User: The target is the FlxA-like protein from Bordetella avium.

Target sequence: MIIPPSGAHPYAGRLSGNKAEAQETGNEPTWQKVLRDLQRQLQMVMQQMERVRASSAAPEQKLQQLQALNNQAATIQAQIQKTLLAQAEQMRKAPA

Starting minibinder sequence: TDEIEELIEFFIEIFRFILELFKDNASEADDQDAEAAKKFAELARERIKRVAKVAKKFLEPADED

Co-folded model of the target and the binder:
Amino acid sequence: MIIPPSGAHPYAGRLSGNKAEAQETGNEPTWQKVLRDLQRQLQMVMQQMERVRASSAAPEQKLQQLQALNNQAATIQAQIQKTLLAQAEQMRKAPA
Amino acid sequence: TDEIEELIEFFIEIFRFILELFKDNASEADDQDAEAAKKFAELARERIKRVAKVAKKFLEPADED
Repeated sequence: MIIPPSGAHPYAGRLSGNKAEAQETGNEPTWQKVLRDLQRQLQMVMQQMERVRASSAAPEQKLQQLQALNNQAATIQAQIQKTLLAQAEQMRKAPA
Repeated sequence: TDEIEELIEFFIEIFRFILELFKDNASEADDQDAEAAKKFAELARERIKRVAKVAKKFLEPADED
């Protein structure tokens, strides 16, 4: 089995994951992992919303579909806020 | 950190995209649906503000106030 001849695809730039950001100069904090997961979830919601926008559905049907996806986005946004606030609070309490 | 700034910017851009979708739907929809779409656009705008406010607190160089 031979690797793809050009291996250098545009999506290869996404590089099957975090290549060597060395994951950080220390340990990757849990809150960073949570934010990255939320980024992926939100990106999926965005792609679904784009499909709704491009669909041939009537405006009221698009509104209903966008509303459902917006509920998912609202959940993700709340988790983003919770994660950032929790981390900010933890930094204020660092004993040093 | 640079990674966190990129994540926050991505989140804001997605919520801005959502804002524009509801604004587009409002311009195409009839009375009641247009009003509902405008309300969801306002909610999206509020989400952008909330994320930016929290992100600013997280990214401030002075770790205390």

Advisor: All structures and binding effects here are predicted by computation, not measured.

User: Up, down or flat: how does the binder swap I18K affect predicted binding?

Advisor: Down. Ile18, on the binder's first helix, rests against the target's Met49. The lysine variant has no reliably modelled pose, so its contacts are unknown, but a positive charge may be hard to accommodate beside that methionine.

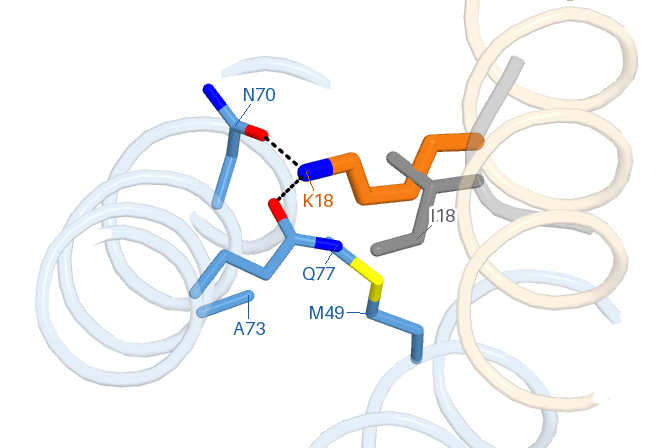
I18K near target Met49 and Asn70, with the old side chain gray, the new one orange and target residues blue. The close-ups each come from a single predicted structure, whose polar contacts are dashed; the text follows the consensus of the predictions, so the two can differ.

User: Is F40L predicted to bind more strongly or more weakly than the baseline?

Advisor: Neither; it comes out about equal. Phe40, on the binder's second helix, touches target Leu63 and Gln67, while leucine keeps only Gln67. Binder Arg50 also loses target Gln81. These losses seem to cost little, and the starting design remains the baseline.

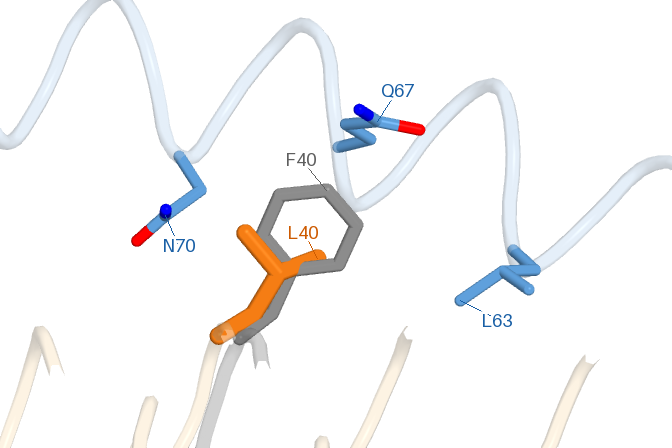
F40L beside target Leu63, Gln67 and Asn70.

User: Does I14F+L21I+E28K+F58W favour or disfavour binding?

Advisor: It is predicted to disfavour binding. In the baseline, Ile14 meets target Leu42 and Met46, Leu21 meets Met49 and Arg53, and Glu28 only grazes Pro59. Binder Phe58 sits among target Trp31, Leu84, Gln87 and Met91. Larger rings at 14 and 58 could crowd these sites, but the variant's pose is uncertain and no single swap can be blamed.

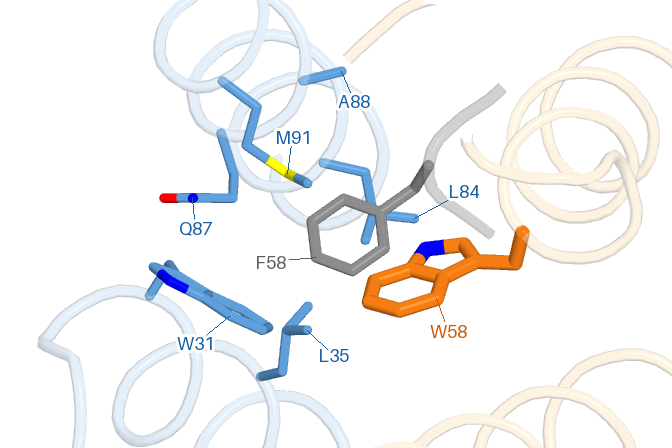
F58W near target Trp31, Leu84, Gln87 and Met91, with the variant laid onto the earlier design's pose.

User: Would F15S make the binder better?

Advisor: Probably not; it looks worse in the prediction. Phe15, on the first helix, lies against target Leu42, Gln77 and Ile80. The serine variant cannot be placed with confidence, though such a small, polar side chain would presumably leave that largely hydrophobic patch uncovered.

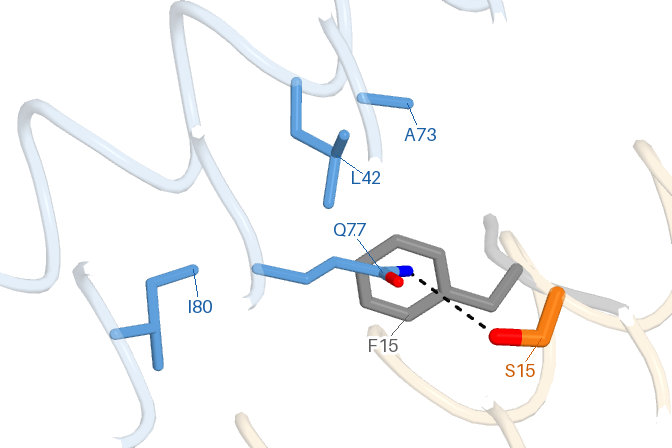
F15S with target Leu42, Gln77 and Ile80.

User: Does P61V send predicted binding up or down, or leave it flat?

Advisor: Up, by a lot. Pro61, late in the second helix, has no consistent contact with the target, whereas valine nestles against target Met91 and Arg92. Binder Val51 also picks up target Gln81, although binder Asp33 and Arg50 lose contacts. Valine probably extends the hydrophobic face, and removing proline may steady the helix. This becomes the baseline.

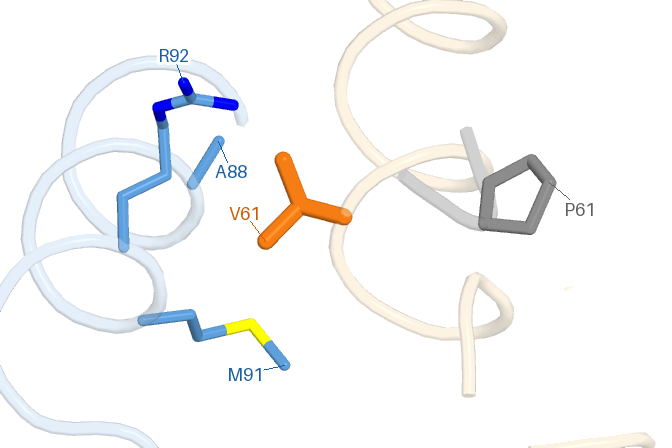
P61V near target Ala88, Met91 and Arg92, with the old binder laid onto the new pose.

User: Is A37M a stronger or a weaker binder than that baseline?

Advisor: A weaker one, as modelled. Ala37, on the second helix, only brushes target Leu63, and methionine makes fuller contact. However, binder Phe22 and Asn25 both lose Leu63, and Asn25 loses its hydrogen bond to the backbone of target Pro59. Despite some new contacts elsewhere, the longer side chain seems to displace useful neighbours.

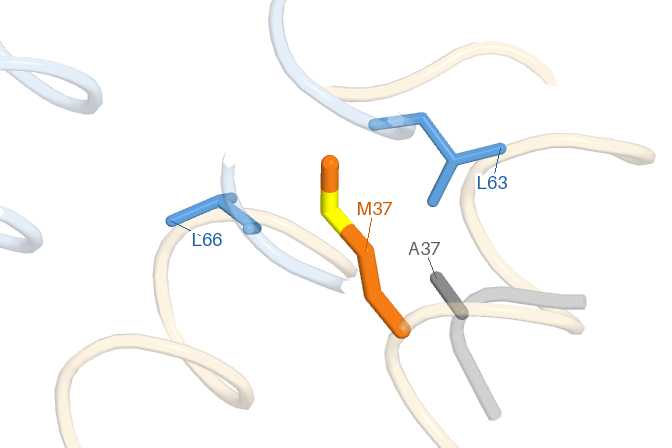
A37M beside target Leu63 and Leu66.

User: What about L7D+F11Y+F15R+F58L: favourable or unfavourable?

Advisor: It is predicted to disfavour binding heavily. Baseline Leu7 touches target Gln39, Phe11 and Phe15 share target Leu42 and Ile80, and Phe58 covers the patch around target Trp31 and Met91. No dependable pose emerges for the variant. Adding charges to a hydrophobic face while shrinking Phe58 is a plausible cause, but the effects cannot be separated.

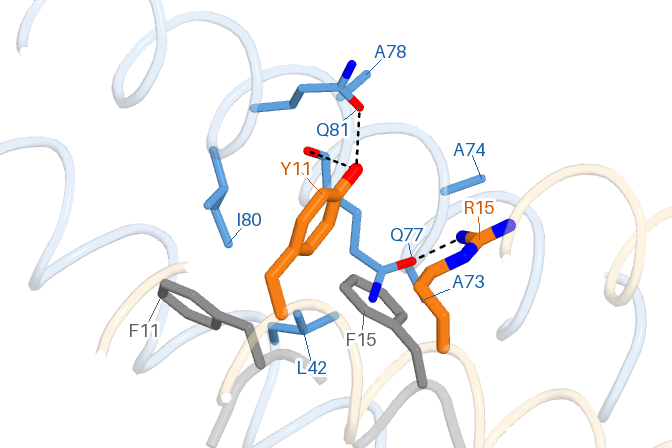
F11Y and F15R near target Leu42, Gln77 and Ile80.

User: Would K57Y improve the binder?

Advisor: Probably, yes; predicted binding improves. Lys57, on the second helix, has no lasting partner on the target. Tyrosine lies across target Leu85 and Ala88 and hydrogen-bonds to Glu89 and Arg92. A ring tipped with a hydroxyl seems well suited to a nonpolar patch with a charged rim. Tyr57 joins the baseline.

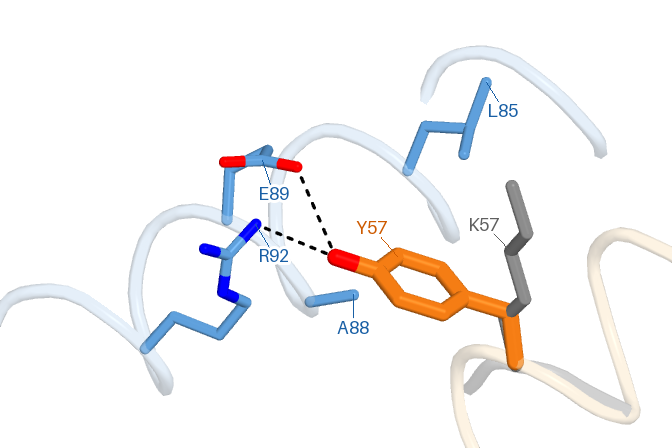
K57Y with target Leu85, Ala88, Glu89 and Arg92.

User: Is predicted binding up, down or flat with F15N?

Advisor: Down. Asparagine forms a hydrogen bond to target Gln77 but gives up the ring's contacts with Leu42 and Ile80. Binder Phe11 also shifts from target Leu35 and Gln39 toward Gln77. As the serine variant suggests too, a small polar group appears to be a poor substitute for hydrophobic bulk here.

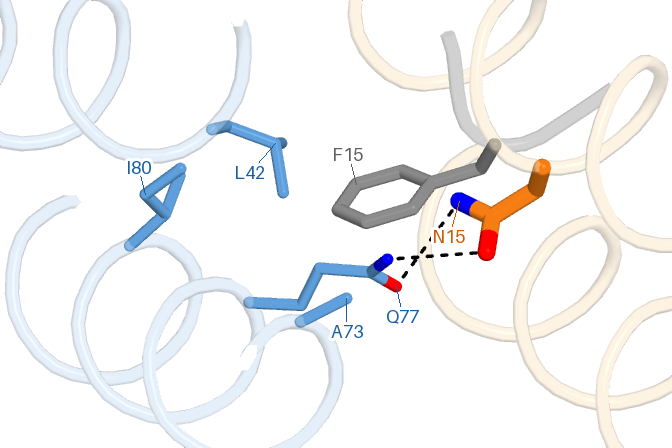
F15N among target Leu42, Gln77 and Ile80.

User: Which describes I18Q+D24E+A36Q+V51T, stronger than the baseline or weaker?

Advisor: Stronger, by prediction. Binder Gln18 keeps isoleucine's contact with target Met49. Glu24 forms a salt bridge with target Arg53, where the shorter aspartate had no regular partner, and Gln36 settles against target Leu63, which alanine only skimmed. Thr51 keeps just a faint touch on target Gln77, where valine met both Gln77 and Gln81.

No swap can be credited alone, and all are carried forward. Position 18 evidently tolerates a neutral polar residue in this company, so lysine's trouble may have been its charge.

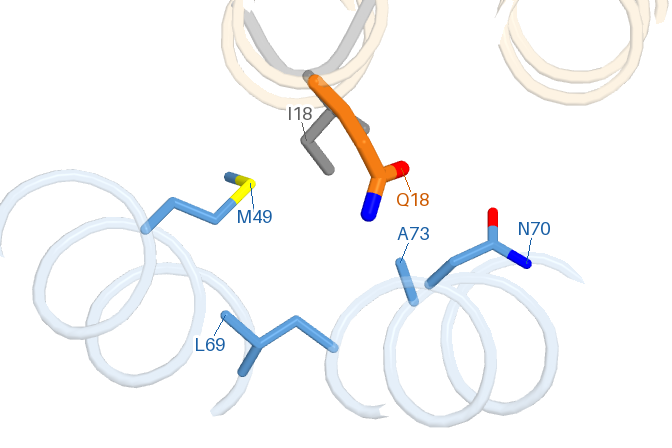
I18Q near target Met49, Leu69 and Asn70.

User: Does R47T work for or against binding?

Advisor: Strongly against, in the prediction. Arg47, midway along the second helix, hydrogen-bonds to target Asn70 and lies along Ala74 and Gln77. The variant's placement is unresolved, but threonine is probably too short to span that stretch.

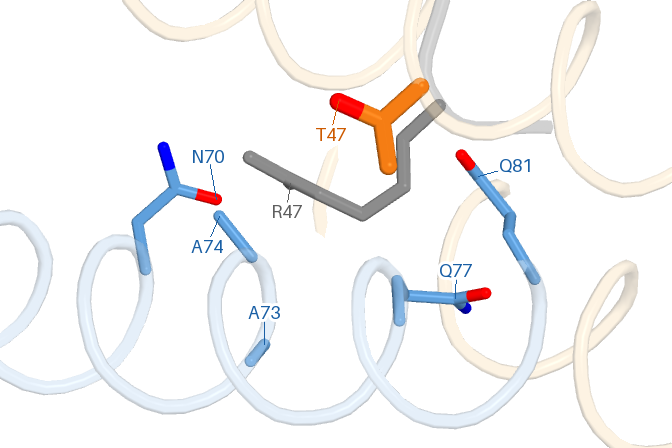
R47T with target Asn70, Ala74 and Gln77.

User: Would N25I give a better binder?

Advisor: Probably, yes; the modelled binding is stronger. Asn25, late in the first helix, touches target Leu63 and hydrogen-bonds to the backbone of Pro59. Isoleucine gives up that bond and makes nonpolar contact with both residues, while binder Ala29 also reaches Pro59. Other contacts shift both ways, but a hydrophobic side chain appears to suit this proline and leucine better. This is the new baseline.

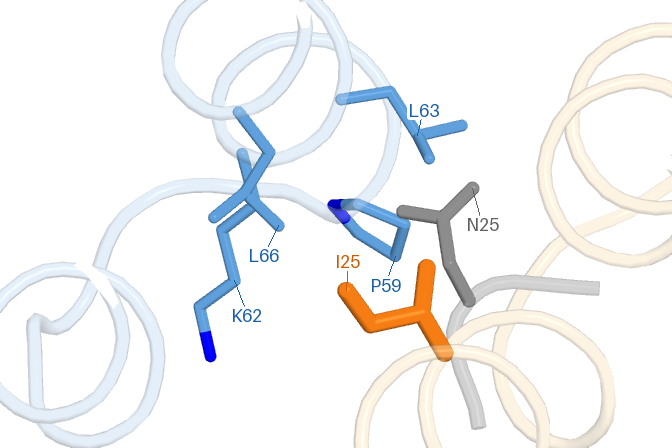
N25I near target Pro59 and Leu63.

User: With Ile25 in place, is predicted binding up, down or flat for R47T?

Advisor: Sharply down again. Here binder Arg47 hydrogen-bonds to both the side chain and backbone of target Asn70 and runs along Ala73, Ala74 and Gln77. Threonine retains only Gln77, to which it forms a hydrogen bond. Binder Gln18 now bonds to Asn70, but that apparently cannot replace arginine's long reach.

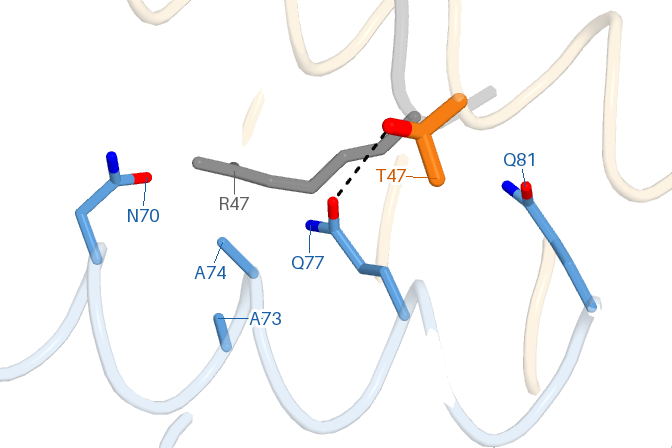
R47T beside target Asn70, Ala73, Ala74 and Gln77.

User: Is V54A expected to be a stronger or a weaker binder?

Advisor: Neither; it is predicted to bind about as well. Val54, on the second helix, touches target Gln81, Leu84 and Leu85, and alanine keeps them all. The helices probably sit close enough here for a methyl group to suffice. The baseline keeps valine.

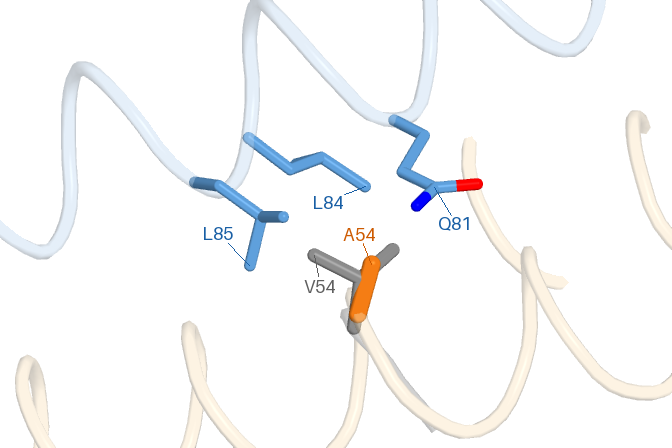
V54A against target Gln81, Leu84 and Leu85.

User: Does F11V favour or disfavour binding?

Advisor: It greatly disfavours predicted binding. Phe11, on the first helix, reaches target Leu35, Leu38, Gln39 and Ile80. Valine touches only Leu42 and Ile80, and binder Phe15 loses Ile80 as well. Being hydrophobic is apparently not enough; the site seems to need the ring's size and shape.

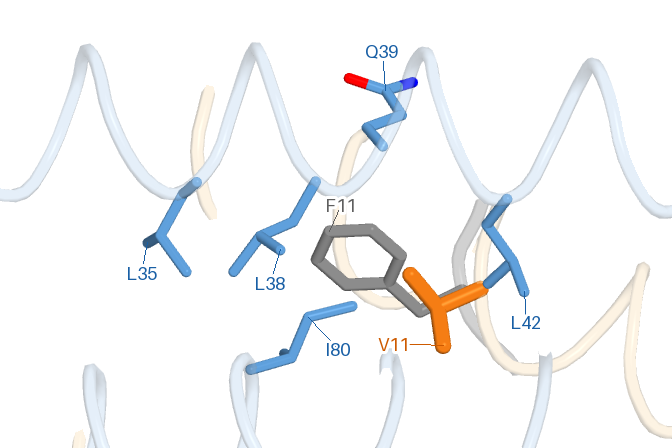
F11V among target Leu35, Leu38, Gln39, Leu42 and Ile80.

User: Would F22V be an improvement?

Advisor: Probably not; it is predicted to be much worse. Phe22, on the first helix, leans on target Leu66 and Asn70, while valine scarcely reaches Leu66. The distant salt bridge between binder Glu3 and target Arg36 also disappears. Removing the ring likely leaves a gap and lets the binder shift.

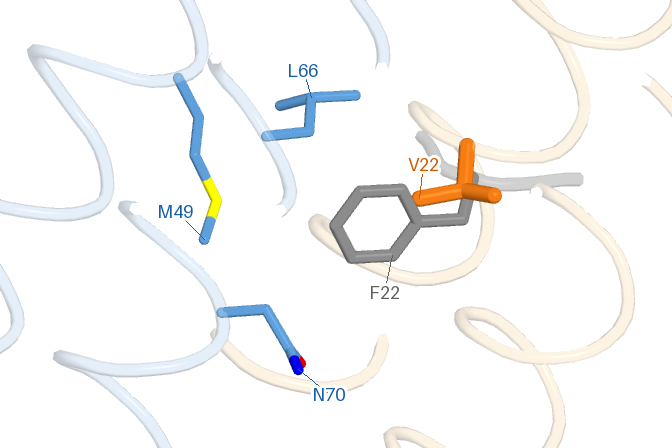
F22V near target Met49, Leu66 and Asn70.

User: Up, down or flat in the prediction for F11L+T51S+V61L+A62S?

Advisor: Far down. Binder Leu11 meets target Leu42 and Gln77 in place of the ring's partners, while Ser51 preserves the hydrogen bond that Thr51 makes to target Gln77 in this baseline. Leu61 keeps target Ala88 but loses Met91 and Arg92, and Ser62 has less contact with Met91 than alanine does. The earlier single swaps make positions 11 and 61 plausible suspects, though neither is isolated here.

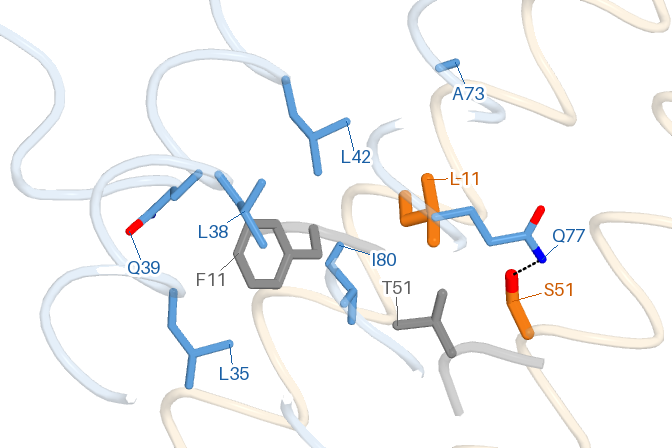
F11L and T51S near target Leu35, Leu42, Gln77 and Ile80.

User: Is F11Y+L21I+F22A+F40Y stronger or weaker than the baseline?

Advisor: Much weaker, as computed. Binder Tyr11 keeps most of phenylalanine's partners and hydrogen-bonds to the backbone of target Leu35. Tyr40 keeps target Leu63, Gln67 and Asn70 and adds Leu66. However, Ile21 loses Leu66, and Ala22 hardly reaches it and drops Asn70. Losing the ring at 22 would fit the F22V result, but the other swaps may contribute.

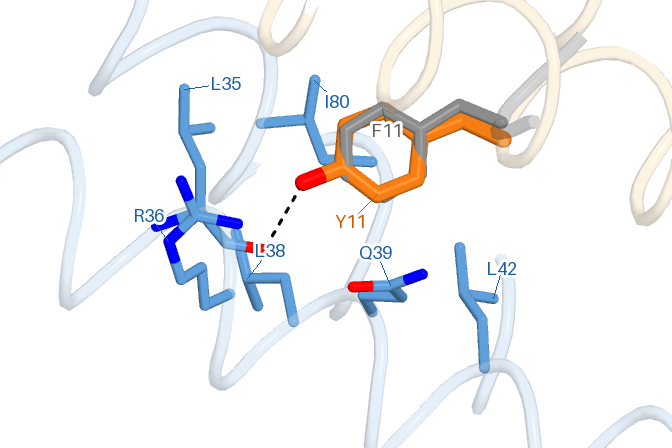
F11Y with target Leu35, Leu38, Gln39, Leu42 and Ile80.

User: Which design is best overall?

Advisor: The one carrying I18Q+D24E+N25I+A36Q+V51T+K57Y+P61V. It is predicted to bind far better than the start, with a confidently modelled interface.

Final sequence: TDEIEELIEFFIEIFRFQLELFKEIASEADDQDAEQAKKFAELARERIKRTAKVAKYFLEVADED

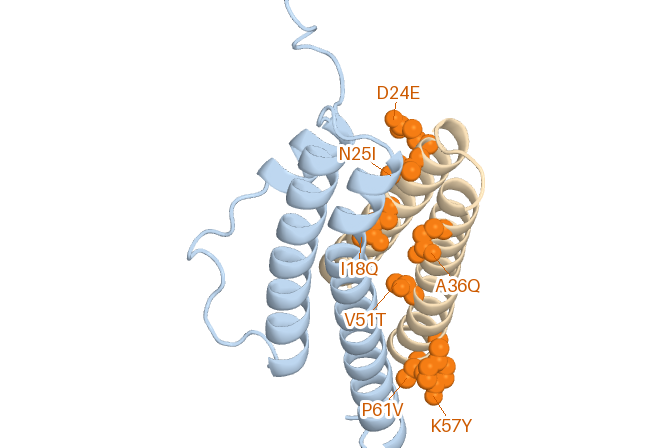
The whole final complex, with the target pale blue, the binder pale orange and side chains that differ from the start as orange spheres.

User: What does this target want from a binder?

Advisor: The predictions favour a long hydrophobic face built on large rings. Binder Phe11 covers target Leu35, Leu38 and Ile80, Phe15 covers Leu42 and Ile80, and Phe22 covers Leu66 and Asn70. Binder Arg47 supplies length and hydrogen bonds around target Asn70. Phe58 contacts the patch around target Trp31 and Met91, though it is never varied alone.

The predicted gains come mainly at the ends of that face: isoleucine at binder position 25 for target Pro59 and Leu63, tyrosine at 57 for Leu85 and its charged neighbours, and valine at 61 for Met91 and Arg92. Binder Glu24 pairs with target Arg53, but its benefit is seen only in combination. Positions 40 and 54 tolerate smaller hydrophobic residues.

The predictions argue against shrinking binder positions 11, 15, 22 or 47, placing lysine at 18, or crowding target Leu63 with methionine at 37. At positions 15 and 47, a new hydrogen bond does not make up for the larger side chain it replaces.